Student: Which surface of the target does this minibinder cover? The target is an SDR family NAD(P)-dependent oxidoreductase from Nostocales.

Target sequence: MNHTLKNKRALITGGSRGIGAAIVKRLASVGADIALTYTSSPNQANEVVQAAEALGVQALAIQTGHKSFY

Starting binder: SEEELIRAFREAGEFFNKTPYDDVPLVRRDPLSEETTKRILKRMRKEFTGAKNVFVIGYGVPEEEDAAASEETRQLIADAVLKAFEELIAQ

Here is the predicted structure of the unmutated complex.
């Protein structure tokens, strides 16, 4: 629809699966460039990055060493 | 863990070729409490003055709780995050 987040950038912790991945894809669908973090699932993180890129935005997956945010 | 968040924020900024350090974004309140989200956002605003175009959203739920969420619930949460983000940008 509209790209209301065009030229905005979001960092989503835990964005490689579940709720975080849904947030990544939703924000990408309205134009936001995405950085996401993951701890142990690089293939899942890459799938989310590819989904965001297919929506026309830039995306980056960043491995954090642990689930240390919580 | 704040150090890991700050490093991820810096790495994202370098990847997108700038200005993640100029604006400090909001932090999504679910799964974080609203109080925790405000505390993190206040800290990030101090350390990354002017970073208005980058947002930090934390979702560190245990895998069991995340897996228990239905796809409908995940989409409702994603929509709520988008709406909150759009409202903050519009102000």
């Amino acid at each position: 629809m509209n790209h209301t987040l065009k030229n905005k950038r979001a960092l989503i912790t835990g964005g490689s699966r579940g709720i975080g991945a849904a947030i990544v894809k939703r924000l990408a669908s309205v134009g936001a460039d995405i950085a996401l973090t993951y701890t142990s699932s690089p293939n899942q993180a890459n799938e989310v990055v590819q989904a965001a890129e297919a929506l026309g935005v830039q995306a980056l997956a960043i491995q954090t060493g642990h689930k240390s945010f919580y | 863990s704040e150090e890991e968040l700050i490093r991820a924020f810096r790495e994202a900024g370098e990847f997108f070729n700038k200005t993640p350090y100029d604006d400090v974004p909001l932090v999504r309140r679910d799964p974080l409490s609203e109080e925790t989200t405000k505390r993190i956002l206040k800290r990030m605003r101090k350390e990354f003055t002017g970073a208005k175009n980058v947002f930090v959203i934390g979702y560190g739920v245990p895998e069991e709780e995340d897996a228990a969420a239905s796809e409908e619930t995940r989409q409702l949460i994603a929509d709520a995050v988008l709406k909150a983000f759009e409202e903050l940008i519009a102000q």

Tutor: It covers the target's strand around Leu11, neighbouring strands bearing Ile34 and Leu60, and the helix from Ile19 to Val30. Every complex here is a model, and every binding outcome a prediction drawn from it.

Student: In the binder's first helix, Leu5 grazes target Thr13. Does Leu5Val improve binding?

Tutor: No, it's predicted to be roughly neutral. Valine makes no lasting contact, so the original touch probably matters little.

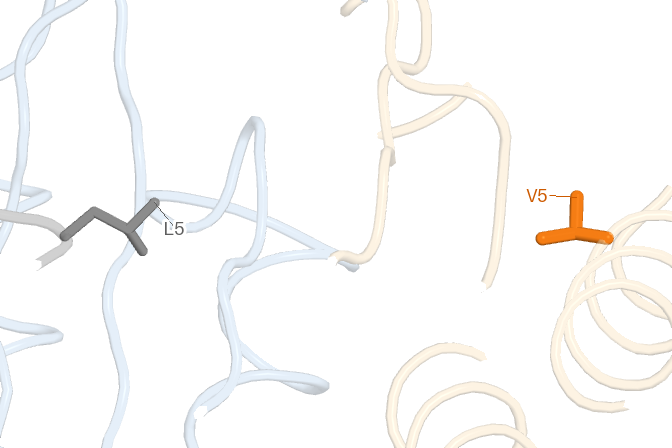
Leu5Val, with the old side chain gray and the new orange; target residues, blue in these close-ups, are too distant to appear. Throughout, dashed lines are the polar contacts of just the one model drawn; the description keeps to bonds found in a majority of the models.

Student: Binder Phe9, in the first helix, rests on target Leu11, and Phe85, in the fourth, on target Leu5 and Leu27. How do Phe9Leu and Phe85Asp together affect the bound state?

Tutor: It is predicted to be greatly destabilised. The mutant has no reliable pose, so I can't describe new contacts or separate the two changes.

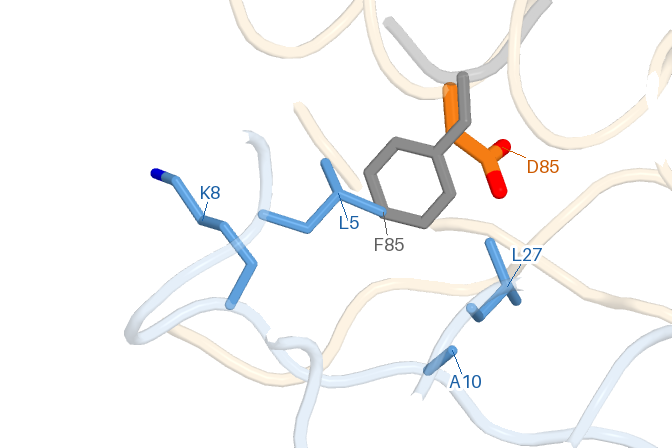
Phe85Asp with target Leu5, Lys8, Ala10 and Leu27.

Student: Binder Arg28, on the first strand, has no stable contact, and Gly58, on the second, brushes target Thr13. Would you expect Arg28Thr with Gly58Thr to destabilise the complex?

Tutor: No, it is predicted to be much more stable, and this mutant becomes the parent sequence. The pose shifts: binder Thr28 packs against and hydrogen-bonds to target Thr13, while Thr58 makes no steady contact. Threonine favours strands, which may help, but neither change can be credited alone.

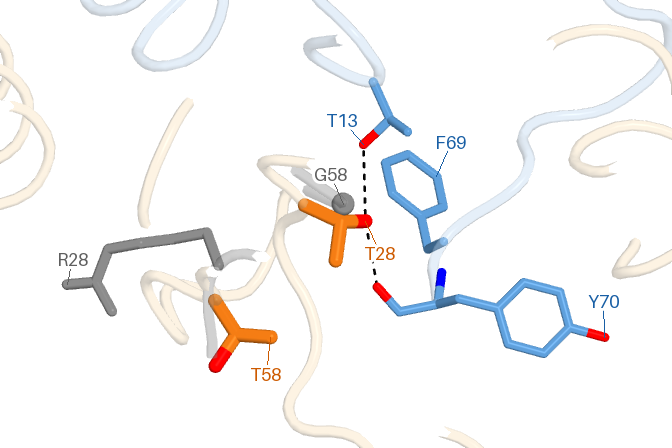
Arg28Thr and Gly58Thr with target Thr13, Phe69 and Tyr70, the old binder superimposed on the new pose.

Student: Binder Phe85 now touches target Leu5, Lys8 and Leu27. Is Phe85Asp alone likely to strengthen binding?

Tutor: No, the prediction is far weaker binding. Aspartate forms a salt bridge with target Lys8 but loses both leucines. The charge pair apparently can't replace that hydrophobic packing.

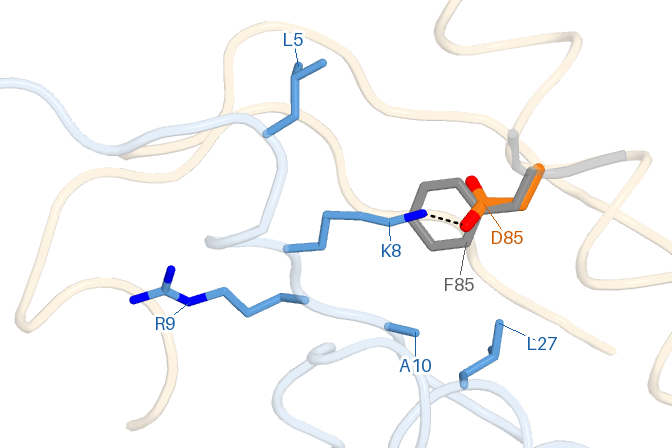
Phe85Asp with target Leu5, Lys8, Arg9, Ala10 and Leu27.

Student: Binder Phe15, in the first helix, lies across target Gln58, Ala59 and Leu60. Does Phe15Leu weaken the interaction?

Tutor: Yes, in the model it does. Leucine keeps only target Leu60, and is probably too small to span this stretch of strand.

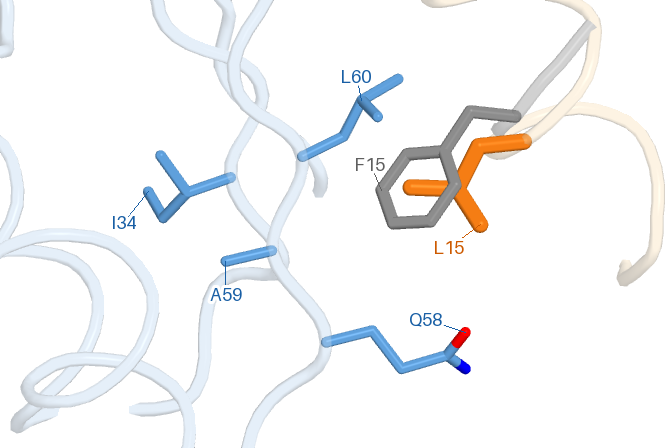
Phe15Leu with target Ile34, Gln58, Ala59 and Leu60.

Student: In a binder loop, Tyr21 leans on target Arg9. Beside it, Asp22 makes a backbone hydrogen bond with target Asn7, and packs and forms a salt bridge with Lys8. Does Tyr21Ser with Asp22Glu improve binding?

Tutor: No, predicted binding is much worse. Glutamate keeps the salt bridge but loses the backbone bond and packing, while serine hardly reaches target Arg9. Either change could be responsible.

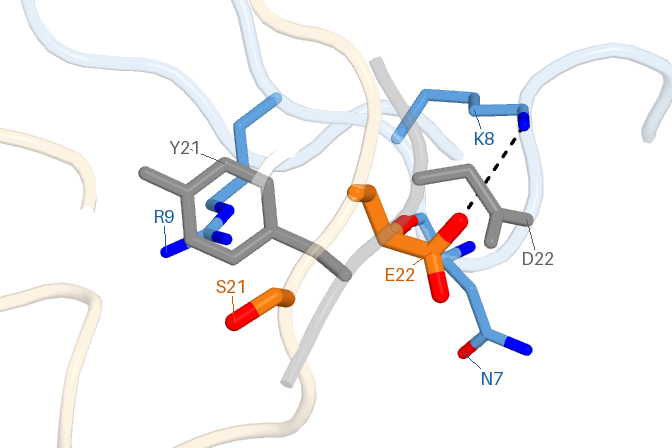
Tyr21Ser and Asp22Glu with target Asn7, Lys8 and Arg9.

Student: Binder Leu5 now sits against target Tyr70. How would you characterise the impact of Leu5Phe?

Tutor: The modelled bound state is about as stable as before. The ring meets target His66, Ser68 and Phe69 instead. As with valine, side-chain size seems to matter little here.

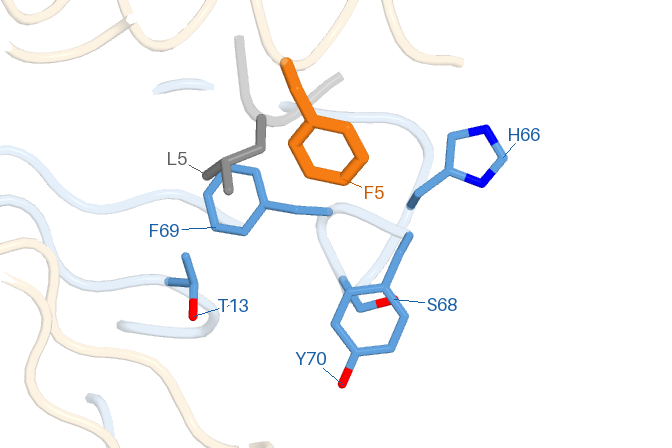
Leu5Phe with target Thr13, His66, Ser68, Phe69 and Tyr70.

Student: Binder Glu63, in the third helix, packs against target Lys67 and forms a salt bridge with it. Would Glu63Asp destabilise the complex?

Tutor: No, stability likely stays the same. Aspartate pairs with target Arg17 instead, so one salt bridge may simply replace another.

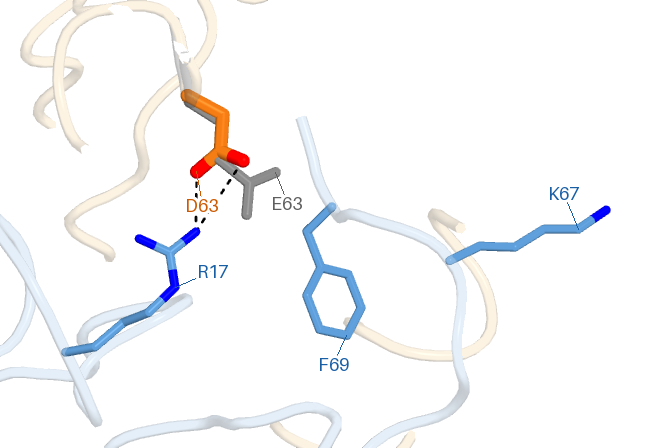
Glu63Asp with target Arg17, Lys67 and Phe69.

Student: On the binder's first strand, Leu26 packs against target Leu11. Is Leu26Ala likely to strengthen binding?

Tutor: No, it probably weakens it greatly. Alanine scarcely reaches target Leu11, and binder Thr28 loses its packing on target Thr13. Shortening the side chain presumably leaves a hydrophobic gap.

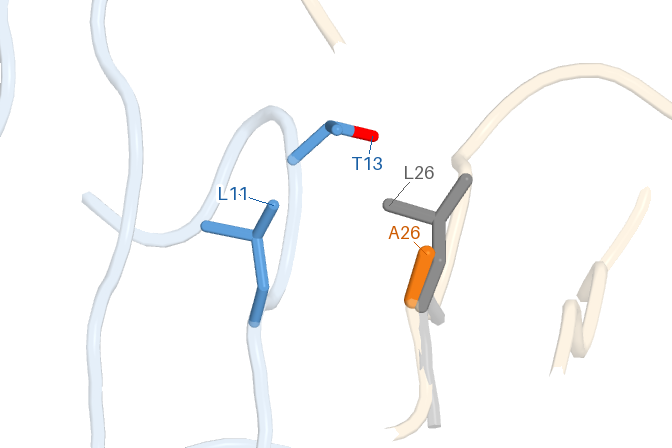
Leu26Ala with target Leu11 and Thr13.

Student: Back to binder Tyr21, lying against target Arg9. Does Tyr21Phe weaken the interaction?

Tutor: No, the interaction is predicted to tighten, and the change joins the parent sequence. Phenylalanine keeps target Arg9 and adds Asn7. Together with the serine mutant, this suggests that the ring is useful and its hydroxyl unnecessary.

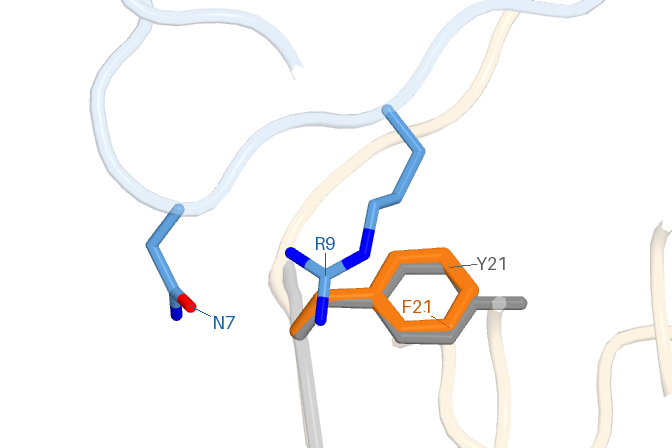
Tyr21Phe with target Asn7 and Arg9.

Student: Binder Glu11, in the first helix, rests on target Ile62. Does Glu11Arg improve binding?

Tutor: No, it makes predicted binding worse. Arginine still touches target Ile62, though binder Ala12 loses target Leu11. The charge reversal may matter, but the contacts offer no clear explanation.

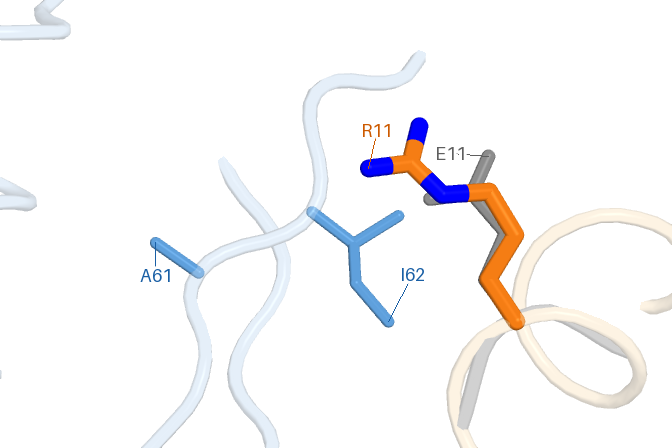
Glu11Arg with target Ala61 and Ile62.

Student: Next door, binder Ala12 nestles against target Leu11. What does Ala12Tyr do to the bound state?

Tutor: It is strongly destabilised in the model. Tyrosine lies on target Arg9 and Ala35 instead, and binder Phe16 loses target Ala10 and Ala35. The bulky ring seems to crowd its neighbour out.

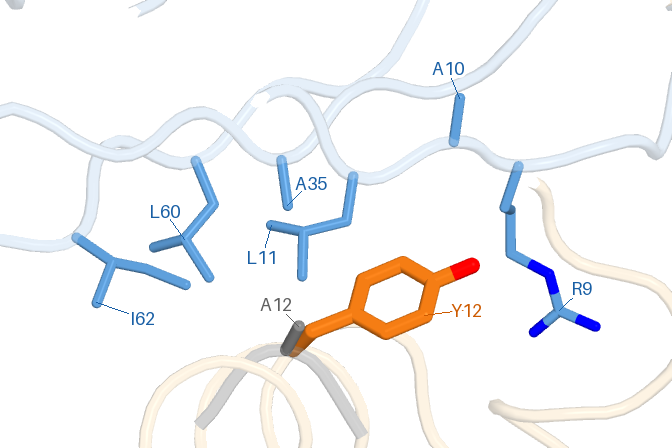
Ala12Tyr with target Arg9, Ala10, Leu11, Ala35, Leu60 and Ile62.

Student: Binder Glu4, in the first helix, packs on target Gly65 and hydrogen-bonds to its backbone, while binder Asp22 holds target Asn7 and Lys8. Would you expect Glu4Asp with Asp22Asn to destabilise the complex?

Tutor: Yes, it is likely destabilised. Binder Asp4 keeps the hydrogen bond without the packing, but Asn22 loses both the salt bridge and the backbone bond. I suspect the missing charge, though the changes aren't separated.

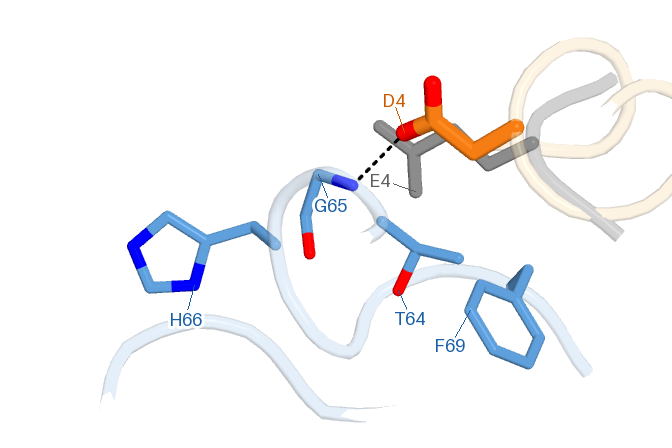
Glu4Asp with target Thr64, Gly65, His66 and Phe69.

Student: Binder Phe16, in the first helix, covers target Arg9, Ala10, Ile34 and Ala35. Is Phe16His likely to strengthen binding?

Tutor: No, much weaker binding is expected. Histidine hydrogen-bonds to the backbone of target Ile34 and reaches Asp33 and Gln58, but leaves both alanines. Binder Thr19 and Asp22 also lose hydrogen bonds to the target. A polar ring seems ill suited to this largely nonpolar patch.

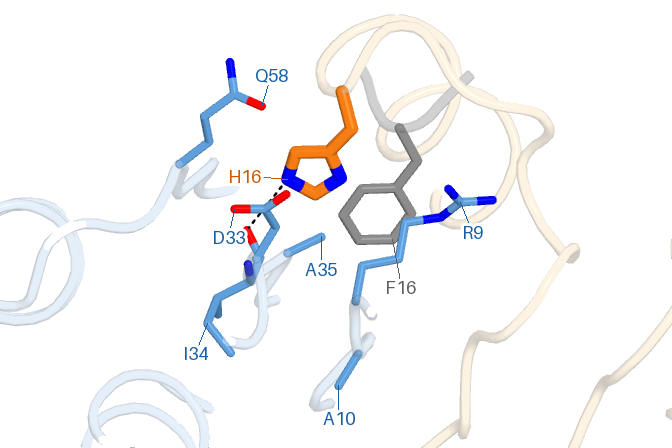
Phe16His with target Arg9, Ala10, Asp33, Ile34, Ala35 and Gln58.

Student: Binder Ala67, in the third helix, has no regular partner on the target. Does Ala67Glu weaken the interaction?

Tutor: No, the predicted interaction is essentially unaffected. Glutamate only skims target Arg17, probably too loosely for the opposite charges to help.

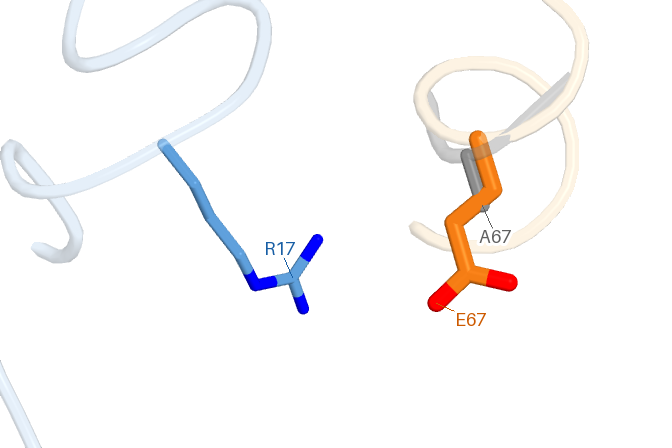
Ala67Glu with target Arg17.

Student: Binder Phe15 still spans target Gln58, Ala59 and Leu60. Does Phe15Trp improve binding?

Tutor: No, it is predicted to bind worse. Tryptophan keeps all three and adds target Ile34, yet binder Ala12 loses target Leu11. Since leucine also fares worse, phenylalanine may simply be the size that fits.

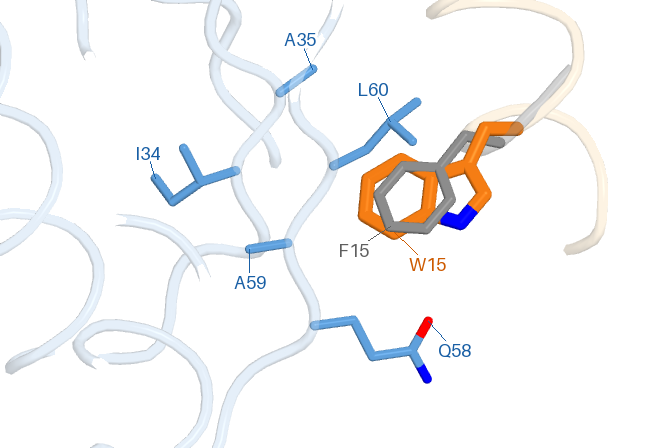
Phe15Trp with target Ile34, Ala35, Gln58, Ala59 and Leu60.

Student: On the binder's first strand, Pro25 packs on target Ala10 and makes a backbone hydrogen bond with Leu11. How does Pro25Val affect the bound state?

Tutor: It is predicted to be stabilised, and the change is kept. Valine retains both contacts and adds a backbone hydrogen bond with target Arg9. Proline lacks an amide hydrogen, so valine plausibly supplies the donor that the strand pairing was missing.

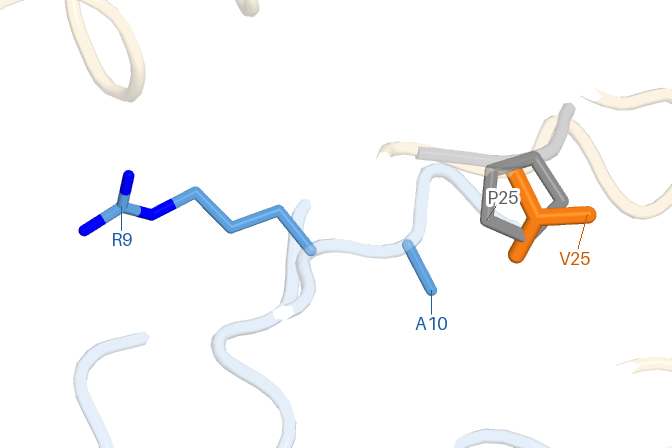
Pro25Val with target Arg9 and Ala10.

Student: Which design comes out best overall?

Tutor: The one carrying Tyr21Phe, Pro25Val, Arg28Thr and Gly58Thr. It has a confidently modelled interface and is predicted to bind far better than the starting binder.

Final binder: SEEELIRAFREAGEFFNKTPFDDVVLVTRDPLSEETTKRILKRMRKEFTGAKNVFVITYGVPEEEDAAASEETRQLIADAVLKAFEELIAQ

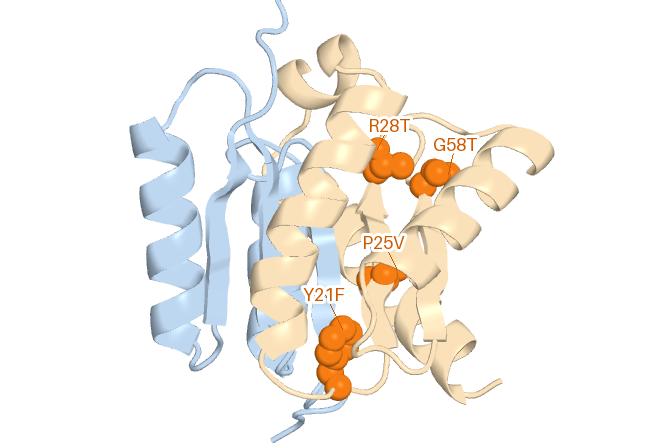
The whole final complex, with the target pale blue, the binder pale orange and the changed side chains as orange spheres.

Student: So what does this target want from a binder?

Tutor: The predictions favour a strand whose backbone pairs with target Arg9, Leu11 and Thr13. The binder's second strand does this initially, but in the final design its first strand does, through Asp23, Val25 and Val27. They favour valine over proline at binder position 25, and leucine at 26 to cover target Leu11. Binder Thr28 hydrogen-bonds to target Thr13, though it is assessed only alongside Thr58.

Around that strand, the models prefer phenylalanine at binder positions 15, 16, 21 and 85, a small residue at 12, glutamate over arginine at 11, and probably aspartate at 22, facing target Lys8. The binder's fourth helix also covers target Ile19, Ile23 and Leu27, with Asp79 paired to target Arg26, though only position 85 is varied there. Binder positions 5, 63 and 67 tolerate the changes tried.

The predictions argue against shrinking the hydrophobic anchors, adding bulk at binder positions 12 or 15, and trading nonpolar packing for a lone salt bridge or hydrogen bond.